# Editing a minibinder against a single-stranded DNA-binding protein

The target is the single-stranded DNA-binding protein of Nitrosomonas.

Target sequence: MLNKVHIIGYLGSNPDIRYSQGGTAIANLRIATSERWKKDGEKKEKTEWHTVVLFDKLAELAKQYLQKGSLVYIEGKLQTRSWDKDGEERFTTEIMAESMKMLPGNNGNKSKGGHSQQNDRPF

Starting binder: SHYHHFPMYQTNSREGYERFLRWLEDLIRELEEEGDPDDRELIEALREIYEKIRREYERFLAQ

Every structure and every effect on binding described here comes from computation, not experiment.

## Step 1. Positions 5, 12, 42 and 49

With His5→Phe, Asn12→Thr, Leu42→Lys and Ile49→Glu, the binder is a far weaker predicted hit than the starting design, which remains the baseline. Originally, His5 hydrogen-bonds to target Ser34, Arg36 and Glu45, and Asn12 rests on target Leu2. Binder Leu42 lies against target Pro104, and Ile49 against target Tyr73, Lys101 and Leu103. The variant cannot be placed reliably. Lost hydrogen bonds and charges at two nonpolar contacts are both plausible causes.

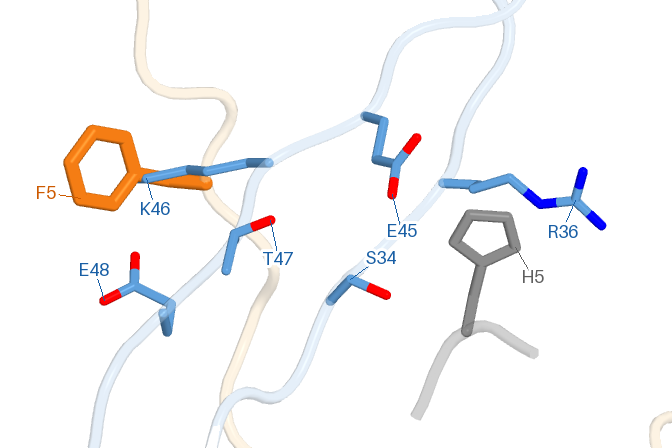
His5→Phe, laid onto the earlier pose near target Ser34, Arg36 and Glu45, with the old side chain gray, the new one orange and target residues blue. Here and below, any dashes link polar atoms that lie close in one sampled model; a bond that most other predictions lack is treated as absent in the text.

## Step 2. Position 12

The Asn12→Asp variant is predicted to engage the target about as strongly as the baseline, and is not kept. Asparagine in this loop packs against target Leu2, whereas aspartate only grazes Leu2 and Lys4. Binder Gln10 also leaves target Leu78. Neither packing contact appears decisive.

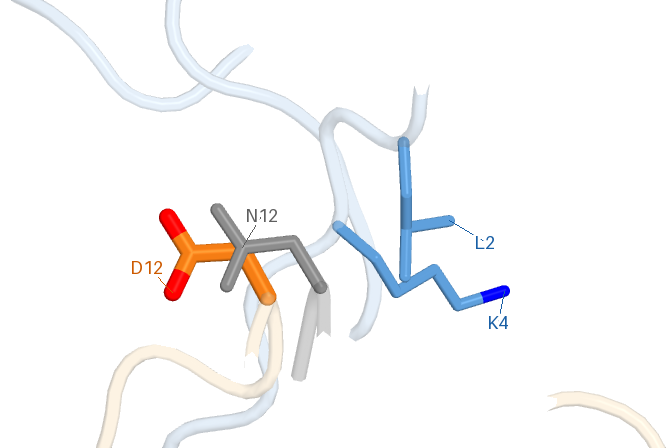
Asn12→Asp beside target Leu2 and Lys4.

## Step 3. Positions 42 and 46

Leu42→Val with Leu46→Gln amounts to a large loss for predicted binding, and the baseline stands. In the binder's second helix, Leu42 meets target Pro104, while Leu46 brushes target Ile8 and Leu103. No dependable complex emerges for the variant. A shorter side chain and a polar one may together erode the helix's hydrophobic face.

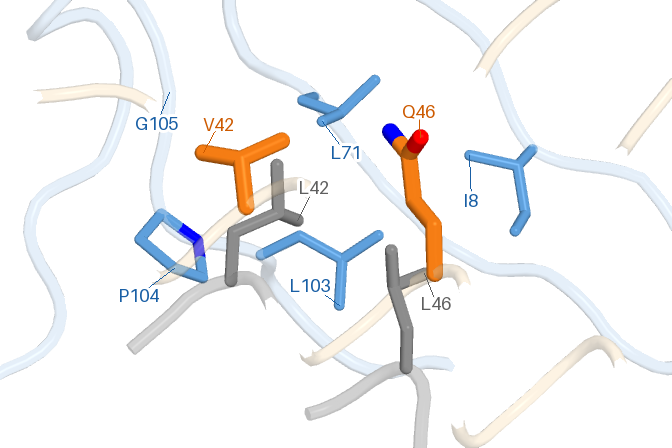
Leu42→Val and Leu46→Gln with target Ile8, Leu71, Leu103 and Pro104.

## Step 4. Position 7

Pro7→Ser improves predicted binding and enters the baseline. Proline, in the loop just before the binder's strand, only skims target Thr33, Ser34 and Glu35. Serine forms a backbone hydrogen bond with target Ile8. Proline lacks an amide hydrogen and restricts the chain, so its removal probably allows this pairing. Binder Phe6 also gains contact with target Gly9, and binder Leu42 with target Leu103. The improvement comes even though His5 loses its bonds to target Ser34 and Glu45, and Gln10 its contact with target Leu78.

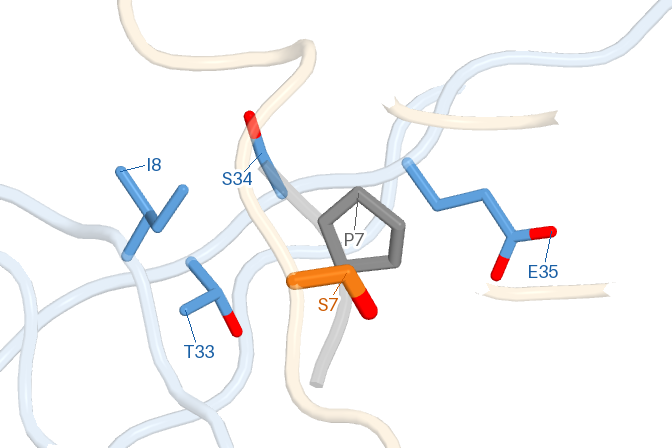
Pro7→Ser near target Ile8, Thr33, Ser34 and Glu35.

## Step 5. Positions 42 and 53

For Leu42→Gln with Ile53→Tyr, the prediction is a major setback, and both are dropped. Baseline Leu42 covers a nonpolar patch of target Leu71, Leu103 and Pro104, while Ile53 lightly touches target His6, Tyr73 and Glu75. The variant's placement is uncertain. An amide may suit that patch poorly, or tyrosine may crowd its surroundings.

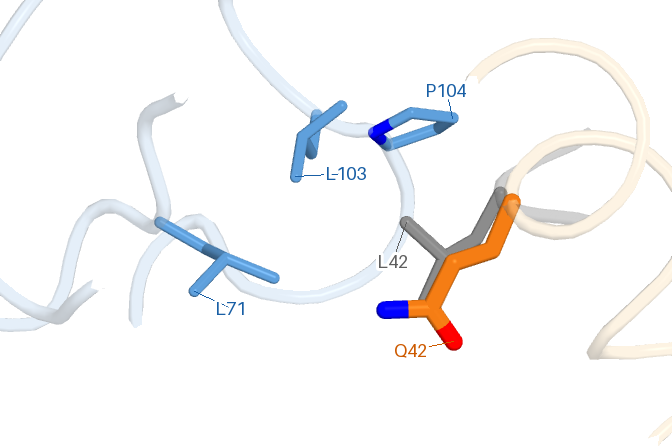
Leu42→Gln with target Leu71, Leu103 and Pro104.

## Step 6. Positions 38 and 49

With Asp38→Gln and Ile49→Val, the binder is a weaker predicted hit than the baseline, which is retained. Position 38 has no lasting target contact in either form. At 49, valine keeps target Tyr73 but trades Lys101 for Phe123. The smaller side chain may fill this site less well, a cost apparently not repaid by new contacts from binder Gln10 and Ala45 to target Leu78 and Pro104, respectively.

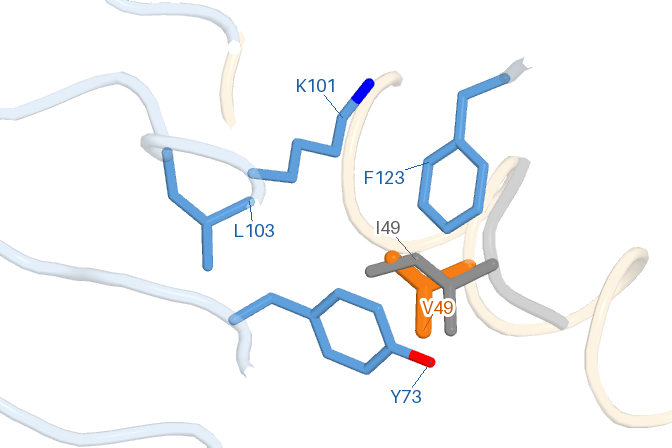
Ile49→Val among target Tyr73, Lys101, Leu103 and Phe123.

## Step 7. Positions 38 and 60

The variant carrying Asp38→Val and Phe60→Trp is modelled to engage the target less strongly than the baseline, and is set aside. Neither original residue, at opposite ends of the second helix, holds a steady contact. Valine adds none, and tryptophan merely grazes target Leu2. The contacts do not explain the decline.

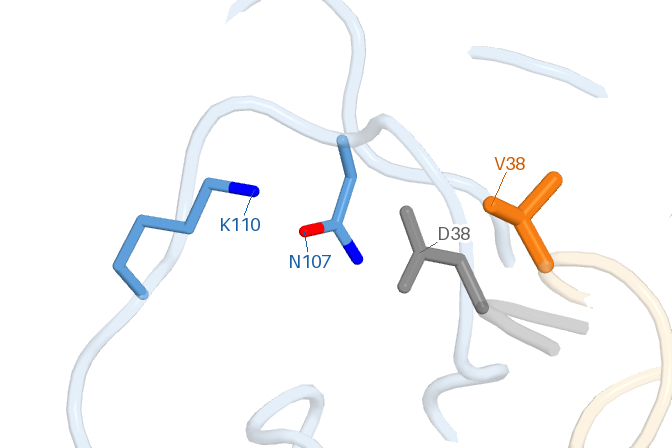
Asp38→Val with target Asn107 and Lys110.

## Step 8. Positions 6, 17, 49 and 60

Together, Phe6→Leu, Tyr17→Lys, Ile49→Tyr and Phe60→Asp read as a heavy loss for computed binding, leaving the baseline unchanged. Binder Phe6 lies across target Ile8, Gly9, Tyr10 and Leu71, its backbone bonded to target Ser34. Ile49 sits on target Tyr73 and Lys101, whereas binder Tyr17 and Phe60 have no stable partners. This casts suspicion on positions 6 and 49, but the variant yields no trustworthy pose to inspect.

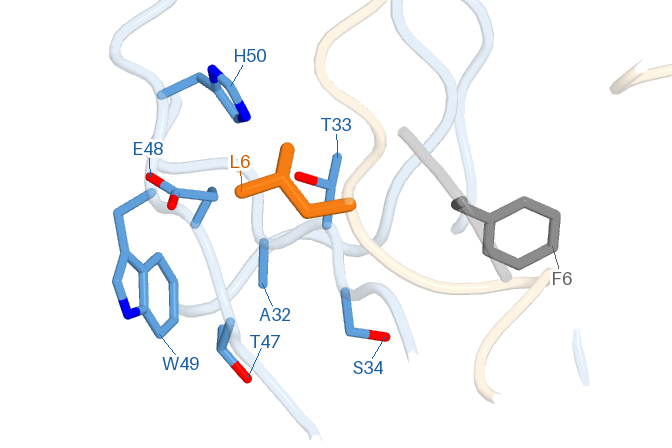
Phe6→Leu, laid onto the earlier pose, near target Thr33, Ser34 and His50.

## Step 9. Positions 6 and 20

Combining Phe6→Ile with Phe20→Ser weakens predicted binding, so neither is kept. Position 6 loses the contacts just described, and position 20, in the first helix, no longer meets target His6. The binder shifts: Ser7 loses its backbone bond to target Ile8 and Met8 leaves target Val5, although Ile53 and Glu56 gain contacts with target His6. One or both aromatic rings probably help seat the binder.

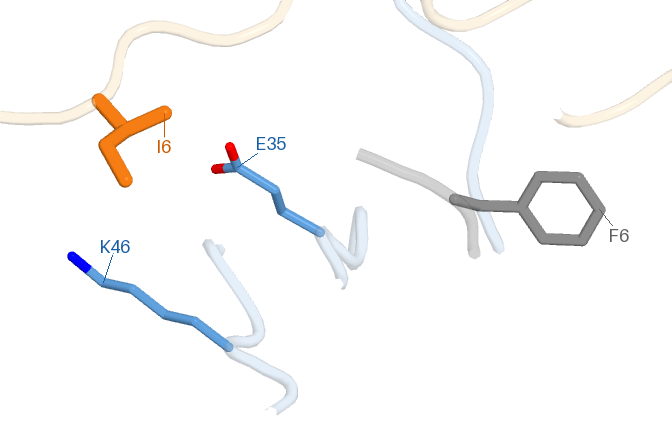
Phe6→Ile, with the old binder laid onto the new pose, near target Glu35 and Lys46.

## Step 10. Positions 7 and 40

For Ser7→Gly with Arg40→Ala, the computed result is an improvement, and both join the baseline. Glycine preserves the backbone bond to target Ile8, so that bond needs no serine hydroxyl. Position 40 has no steady contact before or after, while binder Phe6 and Met8 lose target Gly9 and Val5, respectively. These changes leave the gain unexplained.

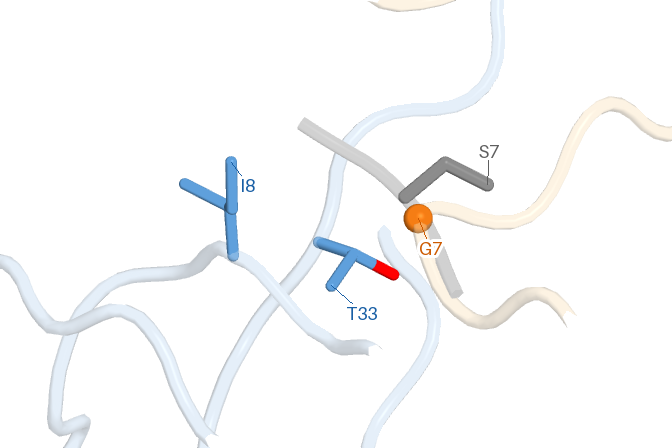
Ser7→Gly beside target Ile8 and Thr33.

## Step 11. Positions 10, 17, 23 and 38

With Gln10→Val, Tyr17→Phe, Trp23→Met and Asp38→Glu, the binder is a stronger predicted hit than the baseline, and all four carry forward. Packing loosens between position 10 and target Val5, and between position 23 and target Ile8. Position 17 still lacks a stable partner, and Glu38 just reaches target Ser111. The benefit may be indirect: binder Met8 regains target Val5, binder Phe20 adds target Tyr73, and valine generally suits a strand.

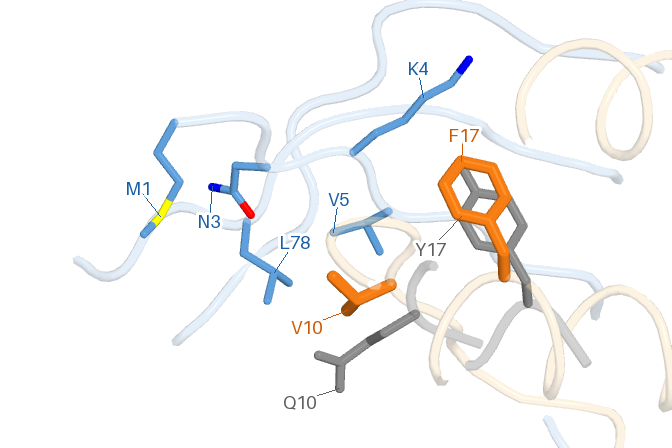
Gln10→Val and Tyr17→Phe with target Asn3, Lys4, Val5 and Leu78.

## Step 12. Positions 9, 11, 12 and 20

The variant with Tyr9→Met, Thr11→Asn, Asn12→Leu and Phe20→Ile is expected to engage the target far less strongly than the baseline, and is discarded. Binder Tyr9 and Thr11 pair with the backbone of target His6 and Lys4, respectively, and Thr11 also hydrogen-bonds to and packs against His6. Asn12 brushes target Leu2, and Phe20 contacts target His6 and Tyr73. The variant has no reliable pose, but disturbed strand pairing or poorer packing around target His6 could be responsible.

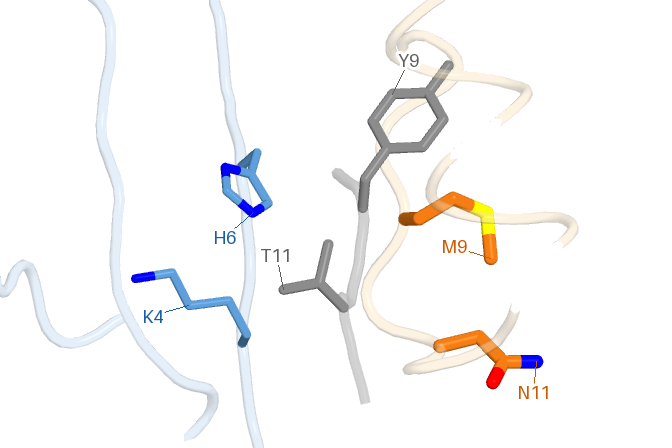
Tyr9→Met and Thr11→Asn with target Lys4 and His6.

## Step 13. Positions 27 and 41

Leu27→Gln with Glu41→Gly counts as a gain for predicted binding and sets a new baseline. Position 27, in the first helix, makes no persistent target contact either way. Glu41 leans on target Pro104, which glycine scarcely touches. That packing seems dispensable, though the contacts offer no reason for the gain.

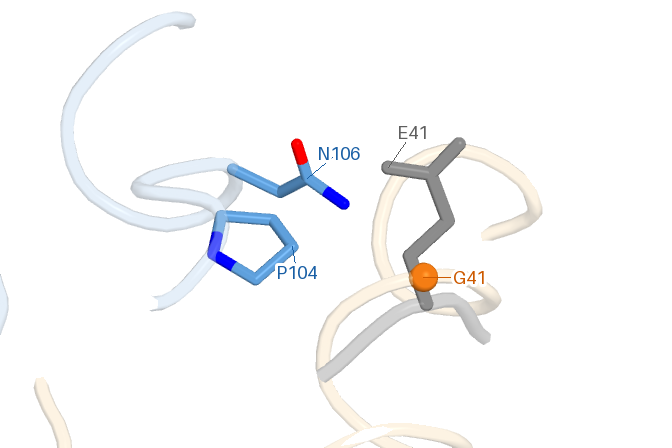
Glu41→Gly near target Pro104 and Asn106.

## Step 14. Positions 51 and 52

Pairing Glu51→Ala with Lys52→Ser has essentially no effect on predicted binding, and the baseline stays. Position 51 has no steady partner on the target. Lys52 forms a salt bridge with target Glu75 but also lies near the like charge of target Lys4. Serine removes both attraction and repulsion, which may roughly cancel.

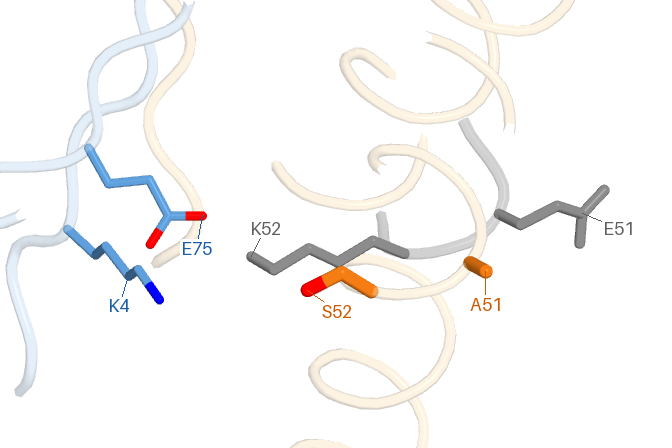
Lys52→Ser and Glu51→Ala with target Lys4 and Glu75.

## Step 15. Positions 31, 38, 42 and 48

For Leu31→Ile, Glu38→Asp, Leu42→Pro and Glu48→Gln, the modelled outcome is a severe setback, and none is adopted. Leu42 covers target Leu71 and Leu103, whereas proline meets only Pro104 and may distort the binder's helix. At 48, a salt bridge to target Lys101 becomes a hydrogen bond. These are likelier causes than positions 31 and 38, which make little or no contact. New contacts from binder Tyr3 and Ala45 around target Pro104 do not compensate.

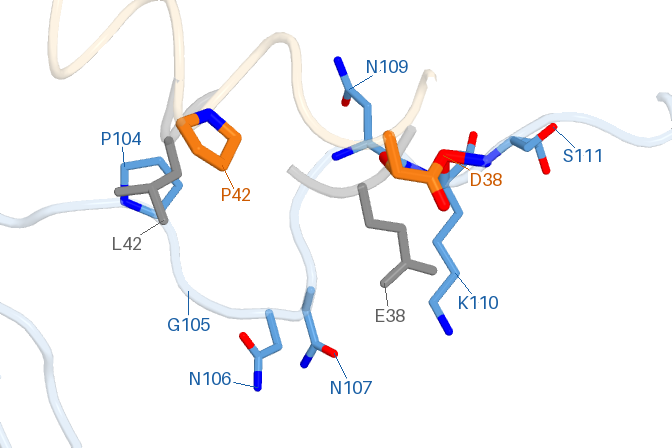
Leu42→Pro and Glu38→Asp with target Pro104, Asn107 and Ser111.

## Step 16. Positions 40 and 49

With Ala40→Gln and Ile49→Gly, the binder is a much weaker predicted hit than the baseline, which holds. Position 40 still lacks a stable contact. Glycine at 49 gives up target Tyr73 and Lys101 and only skims Phe123, and binder Phe6 loses its backbone bond to target Ser34. Lost packing and a more flexible helix are the likely costs.

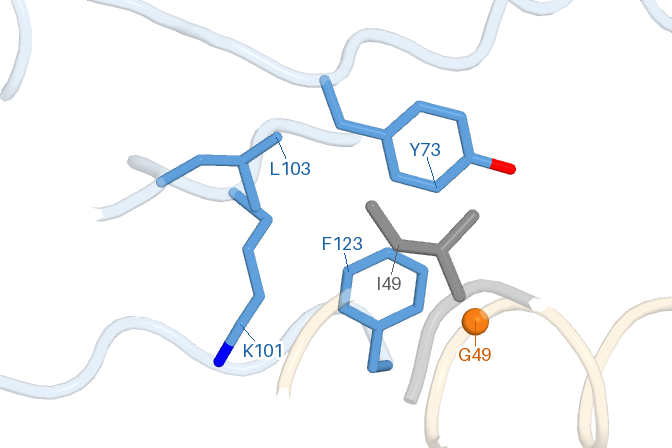
Ile49→Gly among target Tyr73, Lys101, Leu103 and Phe123.

## The final design

The best design comes from step 13 and is predicted to bind far better than the start. Its net edits are Pro7→Gly, Gln10→Val, Tyr17→Phe, Trp23→Met, Leu27→Gln, Asp38→Glu, Arg40→Ala and Glu41→Gly.

Final binder: SHYHHFGMYVTNSREGFERFLRMLEDQIRELEEEGDPEDAGLIEALREIYEKIRREYERFLAQ

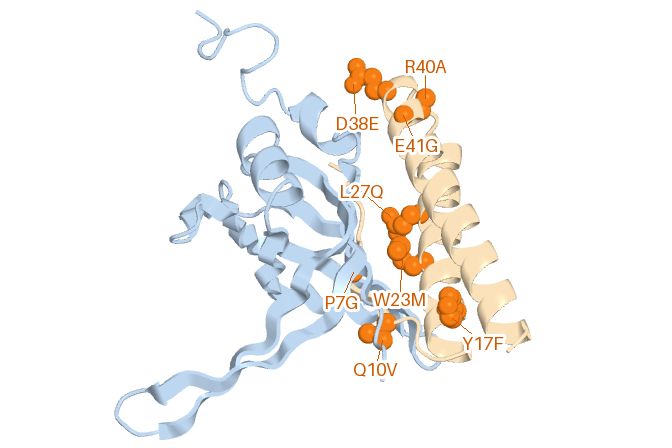
The final complex, with the target pale blue, the binder pale orange and side chains that differ from the start as orange spheres.

## What the target wants

The predictions favor backbone pairing, from binder positions 6, 7, 9 and 11 to target Ser34, Ile8, His6 and Lys4, respectively. Serine or glycine suits position 7, and replacing its proline is the only gain traced to a single edit.

They also favor nonpolar side chains around this segment: aromatic Phe6 on target Ile8 and Leu71, Met8 among target Val5, Ile7, His50 and Ile95, and aromatic Phe20 on target His6 and Tyr73. The second helix supplies aliphatic Leu42 for target Leu71 and Leu103, and Ile49 for target Tyr73 and Lys101.

Among the binder's polar residues, Thr11 hydrogen-bonds to target His6, and acidic Glu48 and Glu56 pair with target Lys101 and Lys4, while the Lys52 salt bridge appears optional. Binder Met8 and Glu56 are never varied, so their value is inferred from contacts alone.

The changes to avoid are proline at binder position 7, loss of the rings at 6 and 20, and smaller, polar or helix-breaking residues at 42 and 49. Every variant altered at 6, 20, 42 or 49 is predicted to bind worse, although each carries more than one edit.